# Reading the interface between a minibinder and an IDEAL domain protein

The target is an IDEAL domain-containing protein from Bacillaceae: MFETEVVIKGKHANYVDYLRNEKSANLFKRNMDVYLLAPFVGFYYNHKGEEDNSINTNTKIFADTVIREKLKLEFIYQTVMILHHEGSSKEKVKAAFDSSEHQVKENMEVFHSYTLGGIEKLYEKLVEESYDEEDYLNELFSFIQEFNNENTKEEIDILELARQ

The starting design is a 66-residue minibinder: DEEDFDKKLKIVEKALFLSIIIIHLSEILLSSPFSSYDKKVIEDLKDKSKKDFEEAKKLYKKLIKK

The predicted pose of the binder on its target:
């Protein structure tokens, strides 16, 4: 898991390229930077995407880059999978940390769908209503504030959990 | 009990996700040469989110060890 290249296809490849390219939005430096964020964004909005095989485009994250970020990717995967799975606390944790080929394959399909959904949301939020570099940065600032407002609400709850 | 676990897990993971997103997006914004906003405000937000992330990660690890 997270030891081979990642291939992003179709419209999602175009979105990732647009988000990264210096002549486009120029918000991300690497495809990996989009990939590290997208699963969280997809899950946050409860938005899954589907692979687009209708156009012949792709972009890649090479295996050495994936391996370098493996610990971060595994953490992201585990947190998304625990919340995704239903059942008792033991069943959720067991399924999310299960290393069986079958369970990992099913989990990775879900993880990929959230990743594609997150790529769609990043493009929607940062690009679709933006015209120039200032627009991209203003939308990025607004996006950060949206998450910050939500995070401020949770800070009080975390402090109470820490005291327990 | 399972309801208590689910409630705590949702709170902790939401905090983890929000903190990671804020950190990552803040780093992108701070690296931009074309910022019209006070970089200190974003730097402070990033630093706070890093602290929140570490605390949430500690609670998360305690929670899933059960």
């Amino acid at each position: 898991m997270f030891e081979t290249e990642v291939v992003i296809k179709g419209k999602h490849a175009n979105y990732v390229d647009y988000l990264r390219n210096e002549k486009s939005a120029n918000l991300f430096k690497r495809n990996m930077d989009v990939y590290l964020l997208a699963p969280f964004v997809g899950f946050y909005y409860n938005h899954k995407g589907e692979e687009d095989n209708s156009i012949n485009t792709n972009t890649k994250i090479f295996a050495d880059t994936v391996i370098r970020e493996k610990l971060k990717l595994e953490f992201i995967y585990q947190t998304v999978m625990i919340l995704h799975h239903e059942g008792s606390s033991k069943e959720k944790v067991k399924a999310a940390f299960d290393s069986s080929e079958h369970q990992v394959k099913e989990n990775m399909e879900v993880f990929h769908s959230y990743t594609l959904g997150g790529i769609e949301k990043l493009y929607e939020k940062l690009v679709e209503e933006s015209y120039d570099e200032e627009d991209y940065l203003n939308e990025l600032f607004s996006f950060i504030q949206e998450f910050n407002n939500e995070n401020t609400k949770e800070e009080i709850d975390i402090l109470e959990l820490a005291r327990q | 009990d399972e309801e208590d676990f689910d409630k705590k897990l949702k709170i902790v993971e939401k905090a983890l996700f929000l903190s990671i997103i804020i950190i990552h997006l803040s780093e992108i914004l701070l690296s931009s040469p074309f910022s019209s906003y006070d970089k200190k405000v974003i730097e402070d937000l990033k630093d706070k989110s890093k602290k929140d992330f570490e605390e949430a990660k500690k609670l998360y690890k305690k929670l899933i060890k059960k």

The binder has two helices joined by a loop. Its first helix lies along a largely helical, hydrophobic site that includes the target's Leu37, Phe40, Phe75, Leu140, Ile144 and Phe147, while the second makes more scattered contacts.

All structures and outcomes here are computed rather than measured, so every statement about binding is a prediction from a modeled interface. Each round makes one mutation in the parent, the best design so far, and is compared with it.

## Along both helices

Round 1 changes Ile20 to Tyr in the first helix, where the isoleucine rests against the target's Phe40. The mutant is predicted to bind more tightly and becomes the parent. Tyr20 keeps Phe40, reaches target residues Leu36 and Leu37, and hydrogen-bonds to the backbone of Leu36. Tyrosine probably suits this spot because its ring covers a hydrophobic patch while its hydroxyl finds a polar partner.

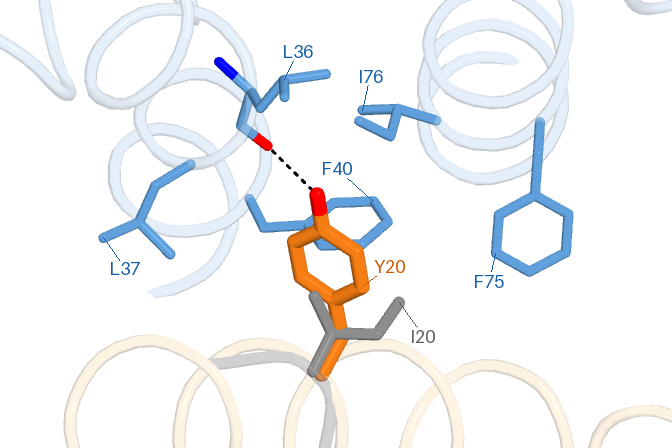
Ile20 to Tyr near target Leu36, Leu37 and Phe40, with the old side chain in gray, the new one in orange and target residues in blue. Here and below, any dashes link polar atoms that lie close in one sampled model; some don't hold up in repeat predictions, and the text doesn't count them.

Round 2 tries Glu2 to Asn at the binder's N-terminus, where the glutamate only grazes the target's Ser88, Ser89 and Lys90. The design ranks about level, and the parent stays. Asn2 has no lasting partner, but there was apparently little to lose.

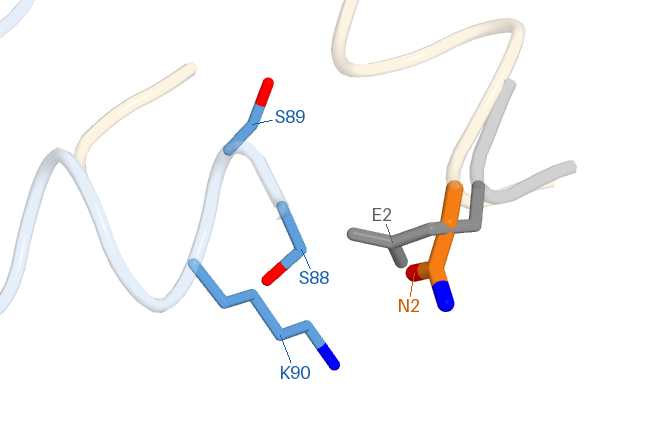
Glu2 to Asn beside target Ser88, Ser89 and Lys90.

In round 3, Tyr37 to Phe alters a second-helix residue that leans on the target's Phe141. Predicted binding is essentially unchanged, so Tyr37 remains. Phenylalanine makes the same contact, suggesting that the hydroxyl adds little here.

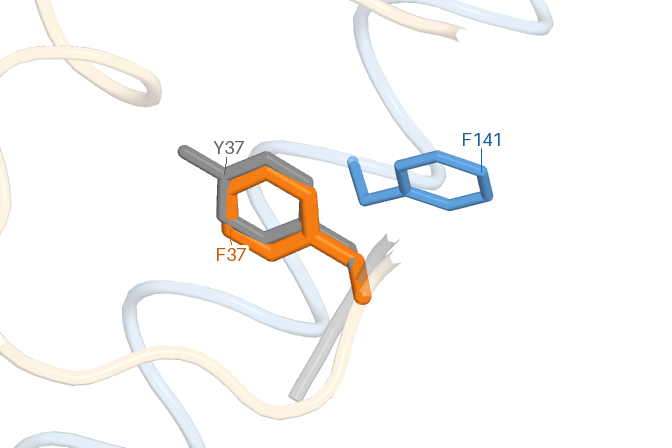
Tyr37 to Phe next to target Phe141.

## The loop and the ends of the first helix

Round 4 mutates Ser32 to Lys in the loop, where the serine touches the target's Leu137. This design outperforms the parent in silico and replaces it. Lys32 retains Leu137, adds target Leu27 and hydrogen-bonds to the backbone of target Asn26. No salt bridge appears, so the likely benefit is reach: a long hydrocarbon stem lies against the leucines and delivers an amino group to the backbone.

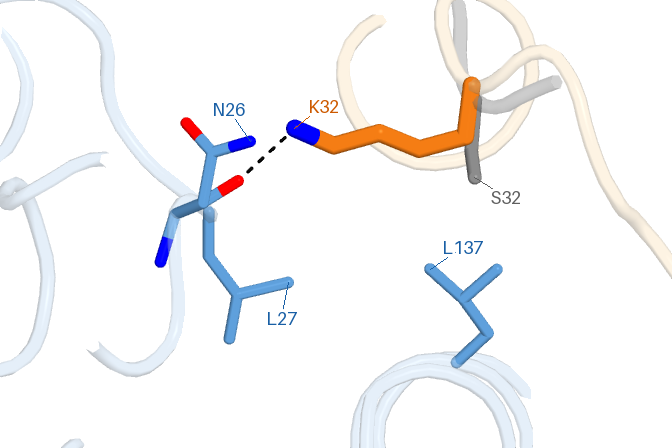
Ser32 to Lys with target Asn26, Leu27 and Leu137.

Round 5 takes Leu29 to Ile near the end of the first helix. The leucine nestles among the target's Leu137, Leu140, Phe141 and Ile144. The ranking hardly moves, and Leu29 is kept. Isoleucine loses Leu137 but holds the others, while binder His24 gains contacts, including a hydrogen bond to the backbone of target Asp33. The patch seems to accept either isomer.

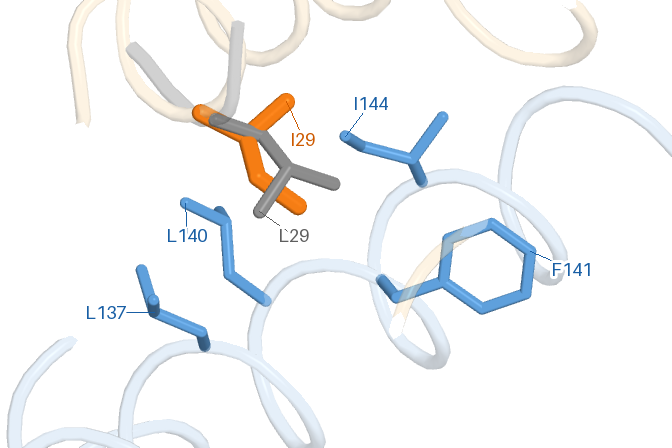
Leu29 to Ile among target Leu137, Leu140, Phe141 and Ile144.

Round 6 tests Glu2 to Asp, shortening a side chain that now just brushes the target's Ser88 and Lys90. The mutant is predicted to bind about as well as the parent and is set aside. Like asparagine, aspartate finds no stable contact, so neither length nor charge appears to matter much here.

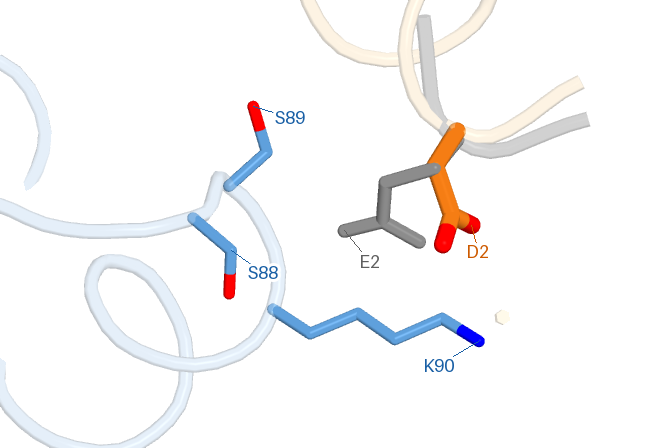
Glu2 to Asp beside target Ser88, Ser89 and Lys90.

## The second helix and the N-terminal turns

Round 7 changes Lys57 to Tyr in the second helix, where the lysine has no consistent contact with the target. The result ranks higher and becomes the parent. Tyr57 settles against the target's Phe75, which binder Leu16 and Phe53 also touch. Elsewhere, binder Tyr20 gains target Lys72 and binder Phe5 gains target Lys90. The gain plausibly comes from enclosing Phe75 more fully with another aromatic ring.

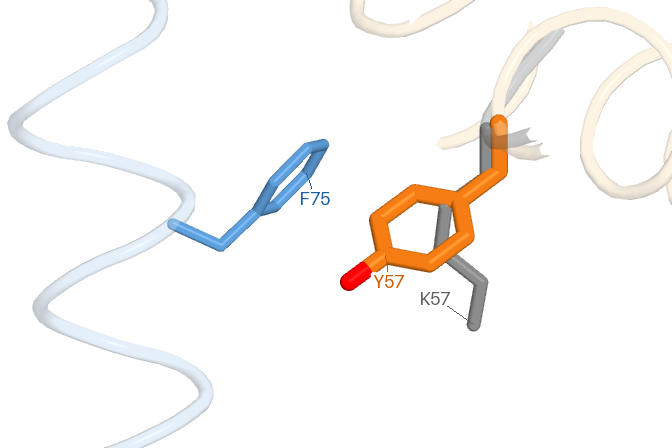
Lys57 to Tyr next to target Phe75.

In round 8, Asp4 to Lys reverses the charge of a first-helix residue that has no regular target partner. Predicted binding stays much the same, and the parent stands. Lys4 merely skims the target's terminal Gln164, probably too lightly to matter.

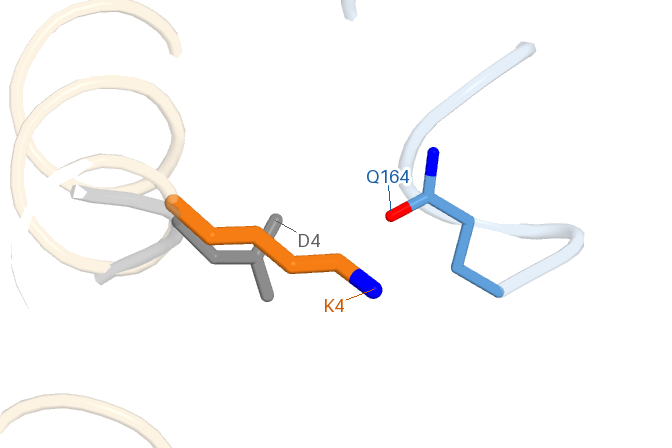
Asp4 to Lys near target Gln164.

Round 9 makes Lys7 to Arg one turn along, at another residue without a firm contact. This mutant also ranks alongside the parent and is not kept. Arg7 makes only glancing contact with the target's Leu161 and Gln164, which suggests that the position lies on the fringe of the interface.

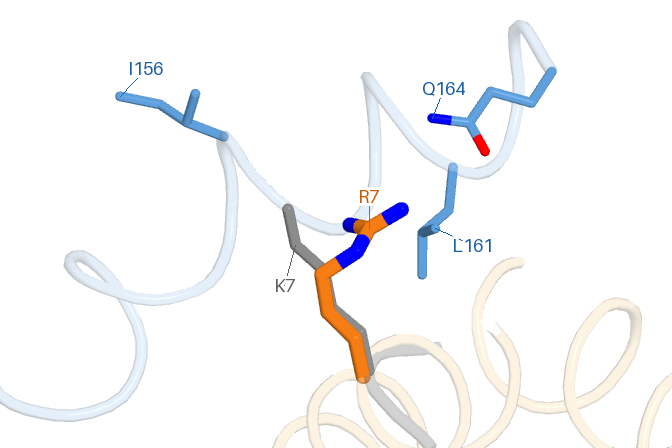
Lys7 to Arg near target Ile156, Leu161 and Gln164.

## Around the target's Phe141, Phe147 and Ser89

Round 10 changes Ile22 to Met in the middle of the first helix, where the isoleucine fits against the target's Phe147, Asn148 and Asn151. The mutant is predicted to bind more weakly, so Ile22 stays. Methionine trades Asn151 for target Ile144, and binder Leu45 loses its contact with Asn148. A compact, branched side chain may fill this space better than a long, flexible one, even though both are hydrophobic.

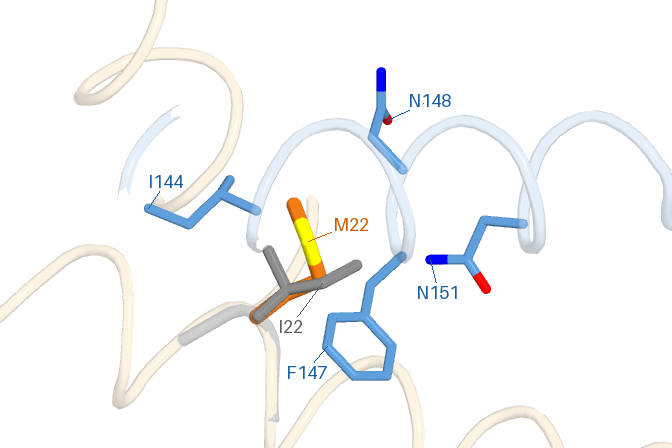
Ile22 to Met with target Ile144, Phe147, Asn148 and Asn151.

Round 11 tries Phe5 to Gln near the N-terminus, replacing a ring that lies on the target's Ser89 and Lys90. The two designs rank about equally, and the parent is retained. Gln5 only grazes Ser89, while binder Asp6 picks up target Ser88. The ring's contact with this polar edge seems to be worth little.

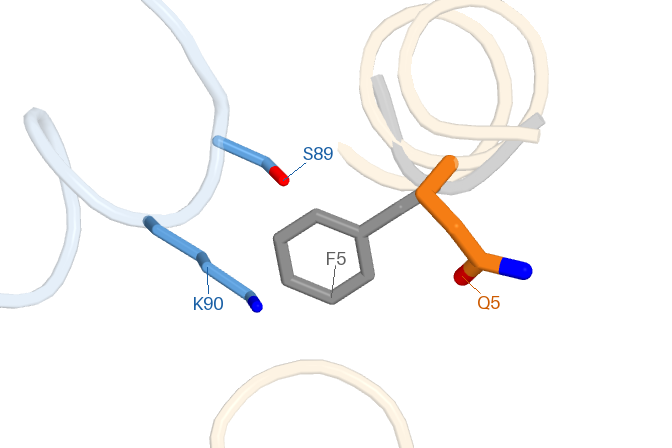
Phe5 to Gln beside target Ser89 and Lys90.

Round 12 mutates Val41 to Lys in the second helix, where the valine scarcely reaches the target's Gln145. There is no clear change in predicted binding, and Val41 remains. Lys41 forms no persistent contact, so its charge presumably stays in solvent.

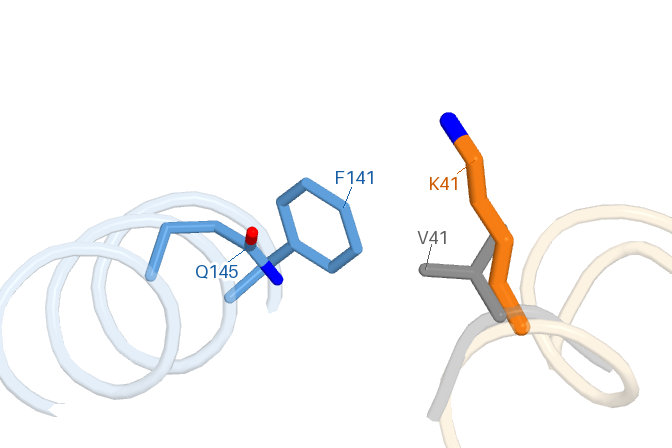
Val41 to Lys near target Phe141 and Gln145.

In round 13, Phe34 to Pro replaces a loop residue in faint contact with the target's Leu137. The design performs like the parent in silico and is not carried forward. Pro34 has no steady hold on the target, and the loop appears to tolerate its stiffer backbone.

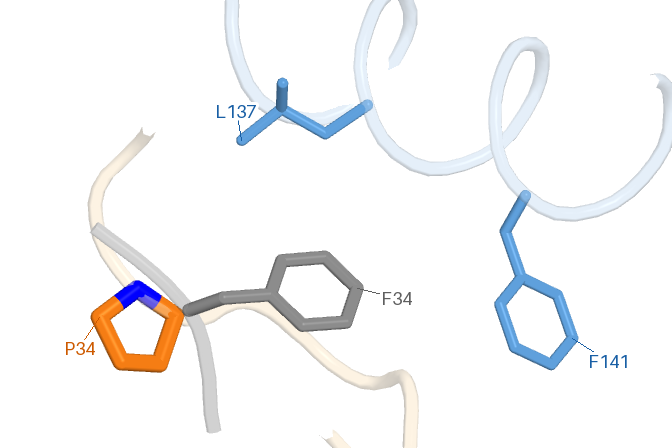
Phe34 to Pro near target Leu137 and Phe141.

## The contact face of the first helix

Round 14 takes Leu25 to Val. The leucine sits among the target's Leu37, Leu140, Phe143, Ile144 and Phe147. The mutant is predicted to bind far worse and is dropped. Valine keeps the aliphatic neighbors but reaches neither phenylalanine, and binder Ile28 and Leu29 lose target Leu27 and Leu137, respectively. New contacts from binder His24 do not make up the difference. The shorter side chain likely leaves a cavity in the hydrophobic core, and valine is also less favorable in a helix.

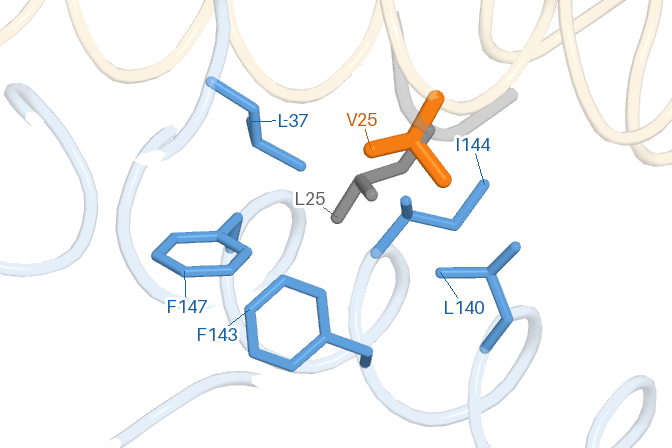
Leu25 to Val among target Leu37, Leu140, Phe143, Ile144 and Phe147.

Round 15 changes Leu9 to Gly, removing a side chain that rests on the target's Ile82 and Ser89. This design underperforms in silico, so Leu9 is kept. Gly9 has no stable contact, and binder Glu13, Ala15 and Tyr20 lose target Thr79, Ile158 and Lys72, respectively. Lost packing and a more flexible helix could both contribute.

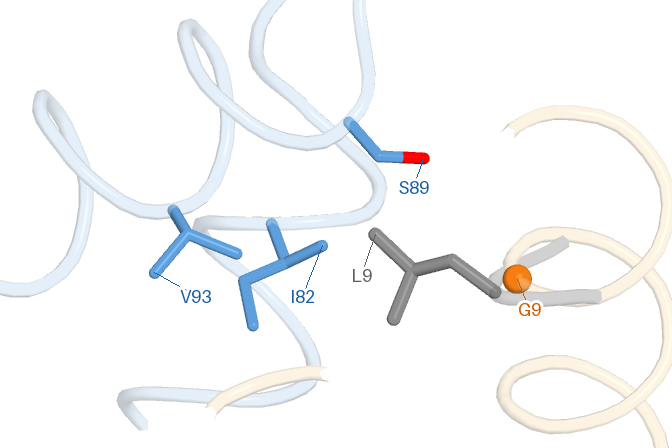
Leu9 to Gly with target Ile82, Ser89 and Val93.

Round 16 tries Phe17 to Arg, where the ring contacts the target's Phe40, Tyr44 and Leu83. The mutant ranks roughly even with the parent, which stays. Arg17 lies against target Phe40 and Phe43. Near the binder's N-terminus, Glu2 takes over hydrogen bonding to target Ser89 from Asp6, which forms a salt bridge with target Lys92. Arginine's long stem and flat, charged tip may partly stand in for the ring, though the contacts do not settle why the swap is tolerated.

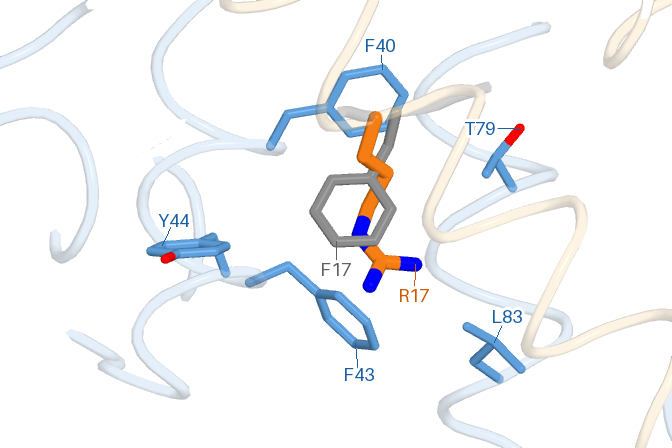
Phe17 to Arg with target Phe40, Phe43, Tyr44, Thr79 and Leu83.

## The assembled interface

The best design combines Ile20 to Tyr, Ser32 to Lys and Lys57 to Tyr. It is predicted to bind far better than the starting design, and its interface is modeled with confidence.

Its sequence is: DEEDFDKKLKIVEKALFLSYIIIHLSEILLSKPFSSYDKKVIEDLKDKSKKDFEEAYKLYKKLIKK

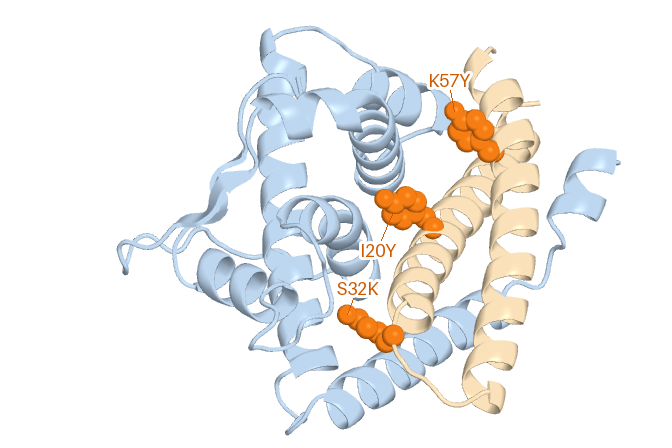
The final complex, with the target in pale blue, the binder in pale orange and the side chains that differ from the start as orange spheres.

For this target, the predictions favor a well-filled hydrophobic face along the binder's first helix. Leu25 matters most among the positions tested, apparently by reaching the target's Phe143 and Phe147. It is supported by a branched Ile22, by Leu9 against target Ile82, and by leucine or isoleucine at position 29.

Around that core, the models favor longer or larger side chains that find a specific partner. Binder Tyr20 and Lys32 pair hydrophobic packing with hydrogen bonds to the target backbone at Leu36 and Asn26, and binder Tyr57 adds a ring against target Phe75.

Binder positions 2, 4, 5, 7, 17, 34, 37 and 41 tolerate the substitutions tried without a predicted gain. The changes the predictions argue against are shortening Leu25, stripping the side chain from Leu9 and replacing Ile22 with flexible methionine.